# Side-chain requirements for a minibinder against a VapC family toxin

The binder covers a largely helical surface of its target, a type II toxin-antitoxin system VapC family toxin from unclassified Adlercreutzia. Aromatic and aliphatic side chains mingle there with charged ones, bordered by loops. The 76-residue binder approaches it with two helices. All structures and binding effects described here are computational predictions, with no experimental measurement behind them.

Target sequence: MKVLLDTNVLVDLWSDTDDFEYSYRAFDVATYLGFDVCMTALSAQTFVYLLPARKVVSRKETMRIFEKLLDYITVLDVTESDCRTACRNCSGDFEDDLNAWSAYRNGVDIIITRDKADFAKSPVAVMTPQTFVGLYQPTCLEYEMVPF

Starting binder sequence: QKTSRELHMEFRQMMLDFAISQFEDAAEEVEEAEEEDDDDDDEEELERRLSKLVSAEIFLRKVVALLSNVDFDDDQ

The predicted pose of the binder on its target:
Amino acid sequence: MKVLLDTNVLVDLWSDTDDFEYSYRAFDVATYLGFDVCMTALSAQTFVYLLPARKVVSRKETMRIFEKLLDYITVLDVTESDCRTACRNCSGDFEDDLNAWSAYRNGVDIIITRDKADFAKSPVAVMTPQTFVGLYQPTCLEYEMVPF
Amino acid sequence: QKTSRELHMEFRQMMLDFAISQFEDAAEEVEEAEEEDDDDDDEEELERRLSKLVSAEIFLRKVVALLSNVDFDDDQ
């Protein structure tokens, strides 16, 4: 099974935010089950921009994180045909449409995002990290939730 | 060629190493600020670094809590 993590879900993994716990659990469940965890090449560029721009870590540390992340995540290509398809089927957010249609062409089964509205016309099933964890978490994975 | 269980454990270890590194770096920044004396800007900078250290500790605790629950004997 191929699952694509929206850029913000990947960014959540690296800082103490309210969204950390479910974004981490979604990634952890997917890797435990042997799913092919993906991002697009467009999302890769956005990820590398966002970590230092949001002052999560330095630019140097961002490169170390991304280099290591590439051992665990498949980067999917983005093509001219994806651009044309996204343009024809625009939902009002071209970047998310481009990611969704690139995911579709690459055989992605699920897009995991915190904001389903951004993927309203997605050709690929879309769910939040919380919904993904609820459907797929095996009983042998238990998580201690820390308040705050 | 690694199994999904090995990749899962390696990613968890990478996250733990990252959280520890962020905590250690924040602690070092506090120590450096404590060596710099006698300036109102130094006091504000120390408070900022202490706040960062608290955040790094909370992040480390979250990561440790989330790592606790895979039965290693399941496939051994």

Substitutions always refer to the binder. Each variant is built on, and compared with, the current lead, which is initially the starting design.

## p.Glu10Trp + p.Ala65Ile

With p.Glu10Trp + p.Ala65Ile, computed binding goes down. In helix 1, tryptophan extends the contact of Glu10 with target Tyr72 to target Lys68 and Leu69, while binder position 65 in helix 2 remains peripheral. Binder Phe11 loses Tyr72, so the bulky indole may compete with its neighbour, although neither substitution is isolated.

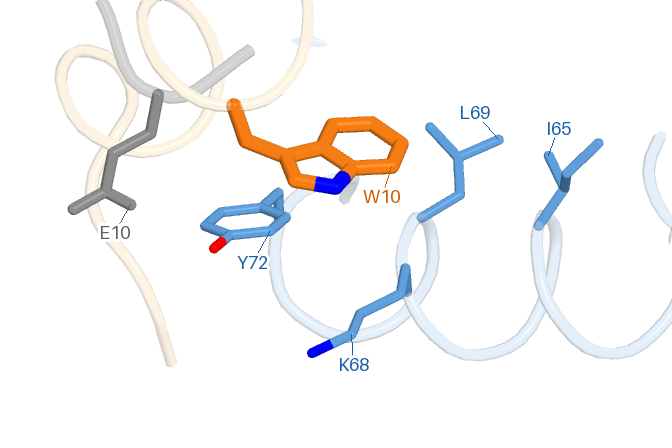
Close-up of p.Glu10Trp with target Ile65, Lys68, Leu69 and Tyr72, showing the old side chain in gray, the new one in orange and target residues in blue. In every panel, a dashed line is a polar contact in that particular model; a bond that most other predictions lack is treated as absent in the text.

## p.Phe18Ile + p.Lys62His

The pair p.Phe18Ile + p.Lys62His is predicted to be damaging. In helix 1, isoleucine retains target Trp14 and Ile65 but no longer reaches Val57. In helix 2, histidine lies against target Asp16 and Phe20 without the salt bridge that lysine makes to Asp16. Either loss could be responsible.

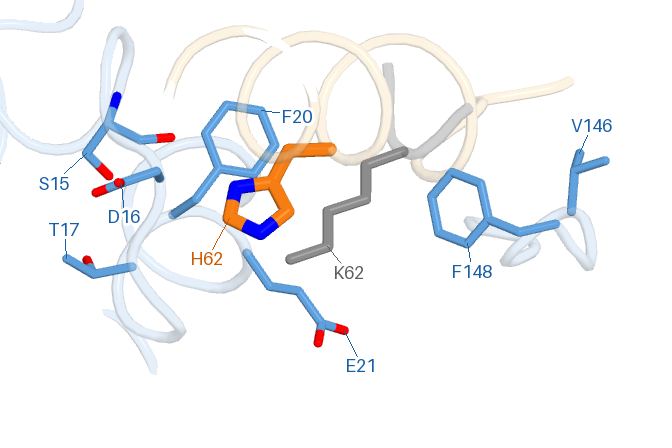
The p.Lys62His site with target Ser15, Asp16, Thr17, Phe20, Glu21, Val146 and Phe148.

## p.Gln22Leu

Computed binding is essentially unchanged by p.Gln22Leu. This helix 1 glutamine only grazes target Val56, Val57 and Glu61, and leucine merely brushes the valines, probably too lightly for its hydrophobicity to matter.

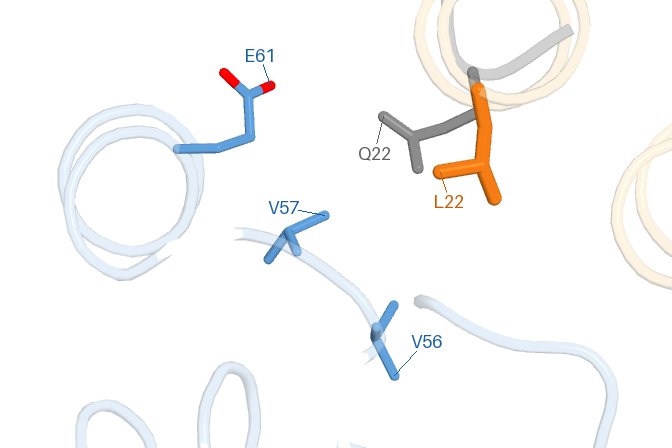
The p.Gln22Leu site with target Val56, Val57 and Glu61.

## p.Phe11Ile

With p.Phe11Ile, computed binding goes up, and the variant becomes the current lead. Isoleucine preserves this helix 1 position's contacts with target Phe27 and Tyr72 and adds Thr31. Binder Glu10 also gains a hydrogen bond to Tyr72. A compact, branched side chain may let the helix settle more snugly than a ring allows.

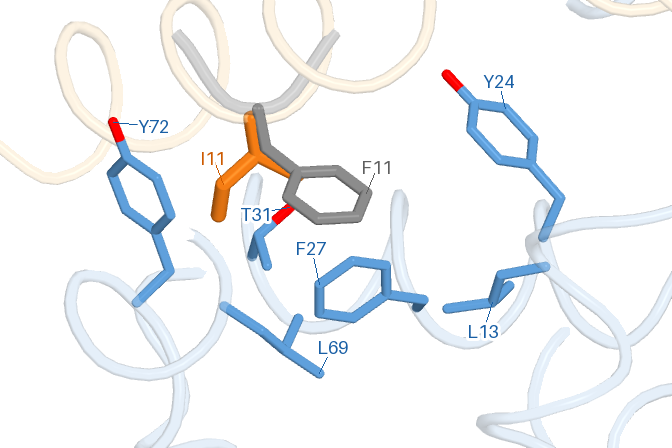
The p.Phe11Ile site with target Leu13, Tyr24, Phe27, Thr31, Leu69 and Tyr72.

## p.Arg12Asn

The substitution p.Arg12Asn is predicted to be damaging. In helix 1, a salt bridge to target Asp28 gives way to hydrogen bonds with target Tyr24 and Asp28. A neutral amide apparently cannot replace a positive charge beside this carboxylate.

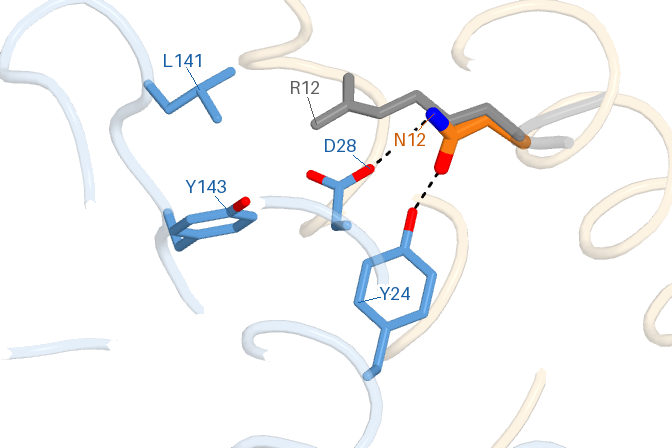
The p.Arg12Asn site with target Tyr24, Asp28, Leu141 and Tyr143.

## p.His8Gln

Predictions indicate that p.His8Gln is tolerated, and the current lead stays. Glutamine keeps this helix 1 position's hydrogen bond to target Asp28 and its packing against Tyr32, but gives up Thr31. The shared ability to donate a hydrogen bond may explain why the two residues perform alike.

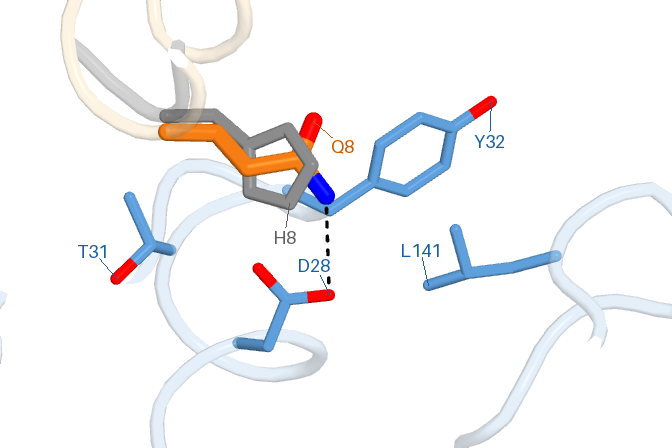
The p.His8Gln site with target Asp28, Thr31, Tyr32 and Leu141.

## p.Glu10Asp + p.Ala65Gly

Computed binding goes down for p.Glu10Asp + p.Ala65Gly. The shorter aspartate still touches target Tyr72 but loses the hydrogen bond. Glycine removes a faint contact with target Glu144 and Val146 and may also destabilize helix 2. The two effects cannot be separated.

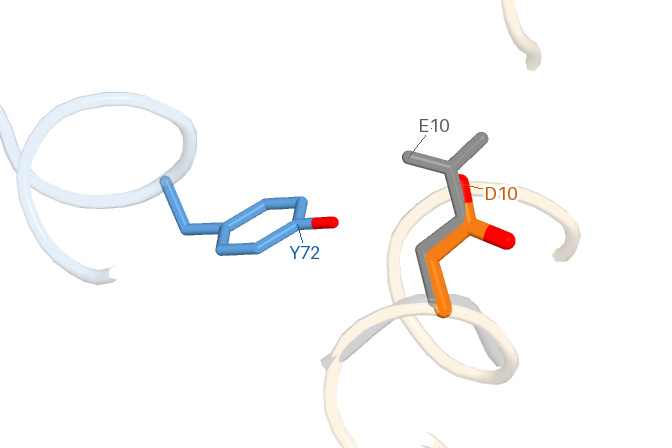
The p.Glu10Asp site with target Tyr72.

## p.Arg12Asn + p.Ile58Asn

Together, p.Arg12Asn + p.Ile58Asn are predicted to be damaging. Hydrogen bonds again replace the salt bridge to target Asp28, while position 58 in helix 2 only skims target Asp16 with either side chain. Since p.Arg12Asn is unfavorable alone, it could account for the result.

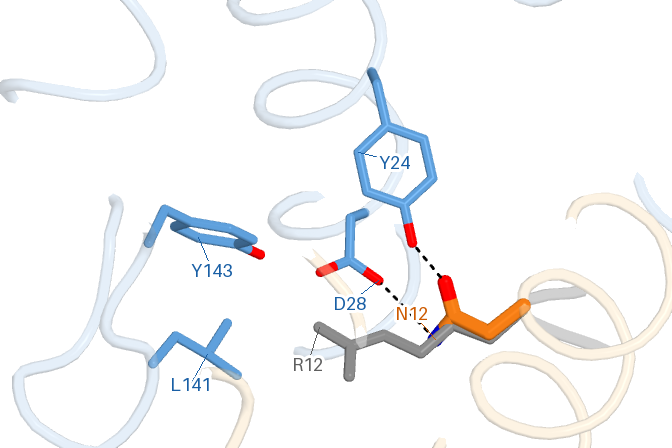
The p.Arg12Asn site in this variant, with target Tyr24, Asp28, Leu141 and Tyr143.

## p.Met15Phe + p.Asp39Ala

The combination p.Met15Phe + p.Asp39Ala is predicted to be advantageous and is carried forward. In helix 1, phenylalanine keeps methionine's contacts with target Leu13, Trp14 and Tyr24 and reaches Phe27 as well. Loop position 39 has no persistent target contact in either form. Fuller occupation of an aromatic pocket is a plausible explanation, but neither substitution is examined alone.

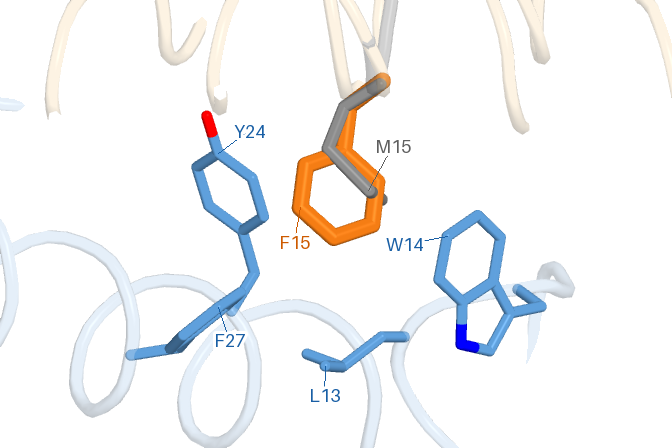
The p.Met15Phe site with target Leu13, Trp14, Tyr24 and Phe27.

## p.Glu10Lys + p.Leu66Ile

With p.Glu10Lys + p.Leu66Ile, computed binding goes down. Lysine rests against target Tyr72 without glutamate's hydrogen bond. In helix 2, isoleucine keeps target Phe20, Tyr24 and Tyr143 but exchanges Arg25 for Glu21. The lost bond, the altered packing or both may contribute.

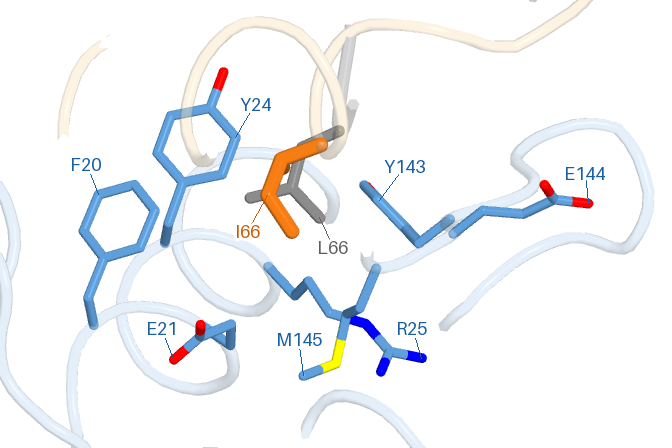
The p.Leu66Ile site with target Phe20, Glu21, Tyr24, Arg25, Tyr143, Glu144 and Met145.

## p.His8Gln + p.Phe18Tyr

For p.His8Gln + p.Phe18Tyr, computed binding goes up, and both enter the current lead. Gln8 again preserves the hydrogen bond to target Asp28. Tyr18 retains the ring contacts with target Trp14, Val57 and Ile65 and adds a hydrogen bond to the Trp14 backbone. Elsewhere, binder Lys62 gains a salt bridge to target Glu21, and the hydrogen bond from binder Arg5 to target Tyr32 gives way to one from binder Ser4 to that residue's backbone. Because p.His8Gln alone is neutral in an earlier lead, the tyrosine hydroxyl is the likelier source of the gain.

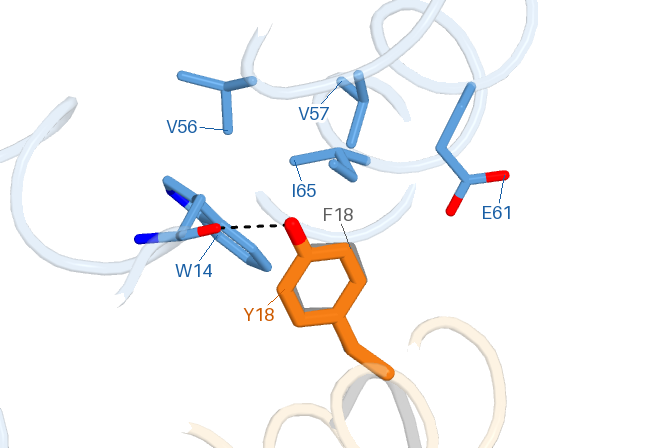
The p.Phe18Tyr site with target Trp14, Val56, Val57, Glu61 and Ile65.

## p.Leu67Ser + p.Asp75Leu

The variant p.Leu67Ser + p.Asp75Leu is predicted to be advantageous and becomes the current lead. Position 67 in helix 2 hardly reaches target Tyr24 before or after, and loop position 75 makes no lasting contact. Binder Leu66 gains target Glu21, while binder Phe59 loses target Leu13. These small shifts do not explain the improvement.

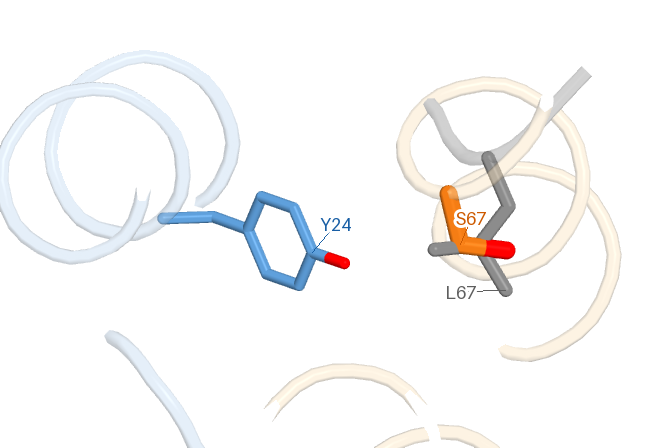
The p.Leu67Ser site with target Tyr24.

## p.Glu57Arg + p.Val70Phe

Computed binding holds level with p.Glu57Arg + p.Val70Phe, and neither is retained. Position 57 in helix 2 stays clear of the target. Loop residue 70 trades packing against target Glu142 for a glancing contact with Cys140, while binder Asn69 gains a hydrogen bond to the Glu142 backbone, perhaps compensating.

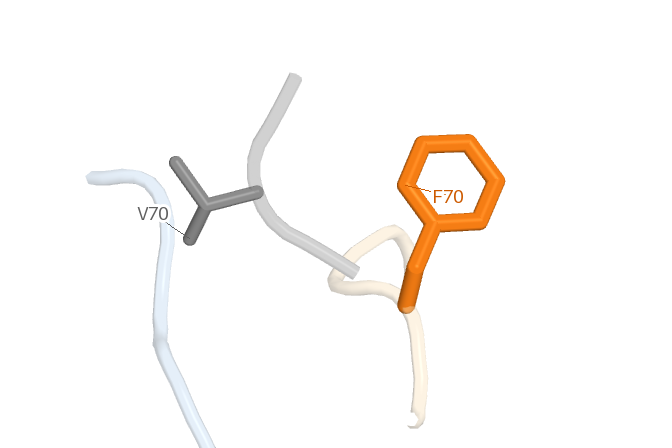
The p.Val70Phe site, with the old binder laid onto the new pose and no target residue close enough to draw.

## p.Ser4Pro + p.Phe59Leu

The pair p.Ser4Pro + p.Phe59Leu is predicted to be tolerated, leaving the current lead in place. Early in helix 1, proline gives up the hydrogen bond to the target Tyr32 backbone and lies against target Gly34. In helix 2, leucine keeps target Ser15 and Phe20 but loses Trp14 and Asp16. The remaining packing appears sufficient.

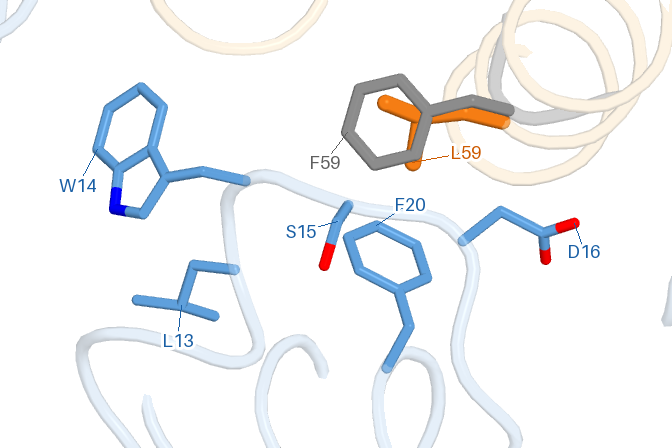
The p.Phe59Leu site with target Leu13, Trp14, Ser15, Asp16 and Phe20.

## p.Glu10Arg + p.Phe59Glu

Computed binding goes down with p.Glu10Arg + p.Phe59Glu. Arginine touches target Tyr72 but makes no hydrogen bond. Glu59 abandons target Trp14, Ser15 and Phe20 and places a negative charge beside Asp16, while binder Tyr18 loses its bond to the Trp14 backbone. Repulsion and lost packing probably contribute, though the share due to position 10 is unknown.

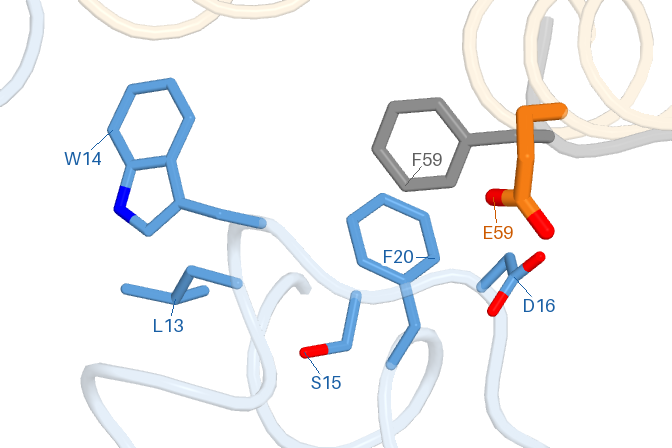
The p.Phe59Glu site with target Leu13, Trp14, Ser15, Asp16 and Phe20.

## p.Asp41Gly + p.Phe59Leu

The variant p.Asp41Gly + p.Phe59Leu is predicted to be tolerated and is not adopted. Loop position 41 has no stable target contact with either residue. Leu59 lies against target Ser15, Asp16 and Phe20 but misses Trp14, again suggesting that a hydrophobic side chain here need not be aromatic.

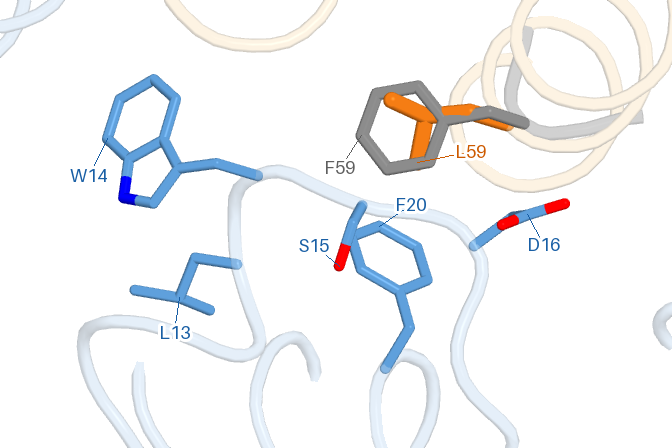
The p.Phe59Leu site in this variant, with target Leu13, Trp14, Ser15, Asp16 and Phe20.

## The final design and what the target favors

The best design overall carries p.His8Gln + p.Phe11Ile + p.Met15Phe + p.Phe18Tyr + p.Asp39Ala + p.Leu67Ser + p.Asp75Leu. Its computed binding is far better than that of the starting design, and its interface is predicted with confidence.

Final binder sequence: QKTSRELQMEIRQMFLDYAISQFEDAAEEVEEAEEEDDADDDEEELERRLSKLVSAEIFLRKVVALSSNVDFDDLQ

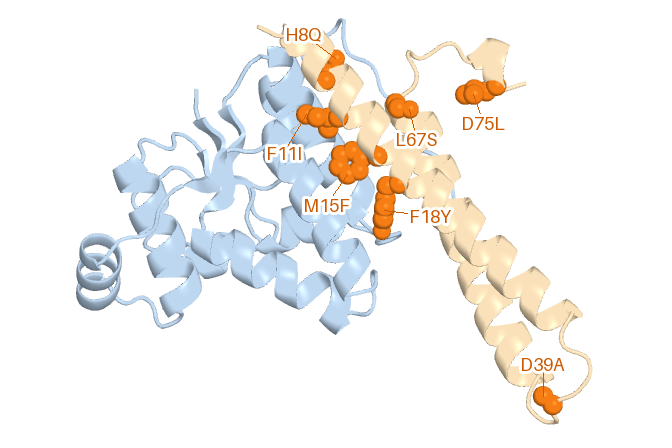
The whole final complex, with the target in pale blue, the binder in pale orange and side chains that differ from the start as orange spheres.

The predictions favor a hydrophobic face on binder helix 1, fitted to the target's aromatic residues. Position 11 prefers isoleucine to phenylalanine against target Phe27, Thr31 and Tyr72, and the unvaried Met14 bridges target Trp14, Lys68 and Tyr72. Phenylalanine at position 15 and tyrosine at position 18 appear well suited to the surface around target Trp14, although each arrives with another substitution.

Along the polar edge of that helix, the predictions favor arginine at position 12 and a hydrogen-bond donor, histidine or glutamine, at position 8, both facing target Asp28. Glutamate is worth keeping at position 10 beside target Tyr72, since every variant replacing it fares worse, albeit always with a second change.

On helix 2, the favored arrangement surrounds target Phe20 with phenylalanine or leucine at position 59, leucine at 66, and a lysine at 62 that pairs with target Asp16 and Glu21. The predictions argue against removing the positive charges at positions 12 and 62, shrinking the ring at 18, or placing an acid at 59 beside Asp16, with only the loss of Arg12 shown to be unfavorable in isolation.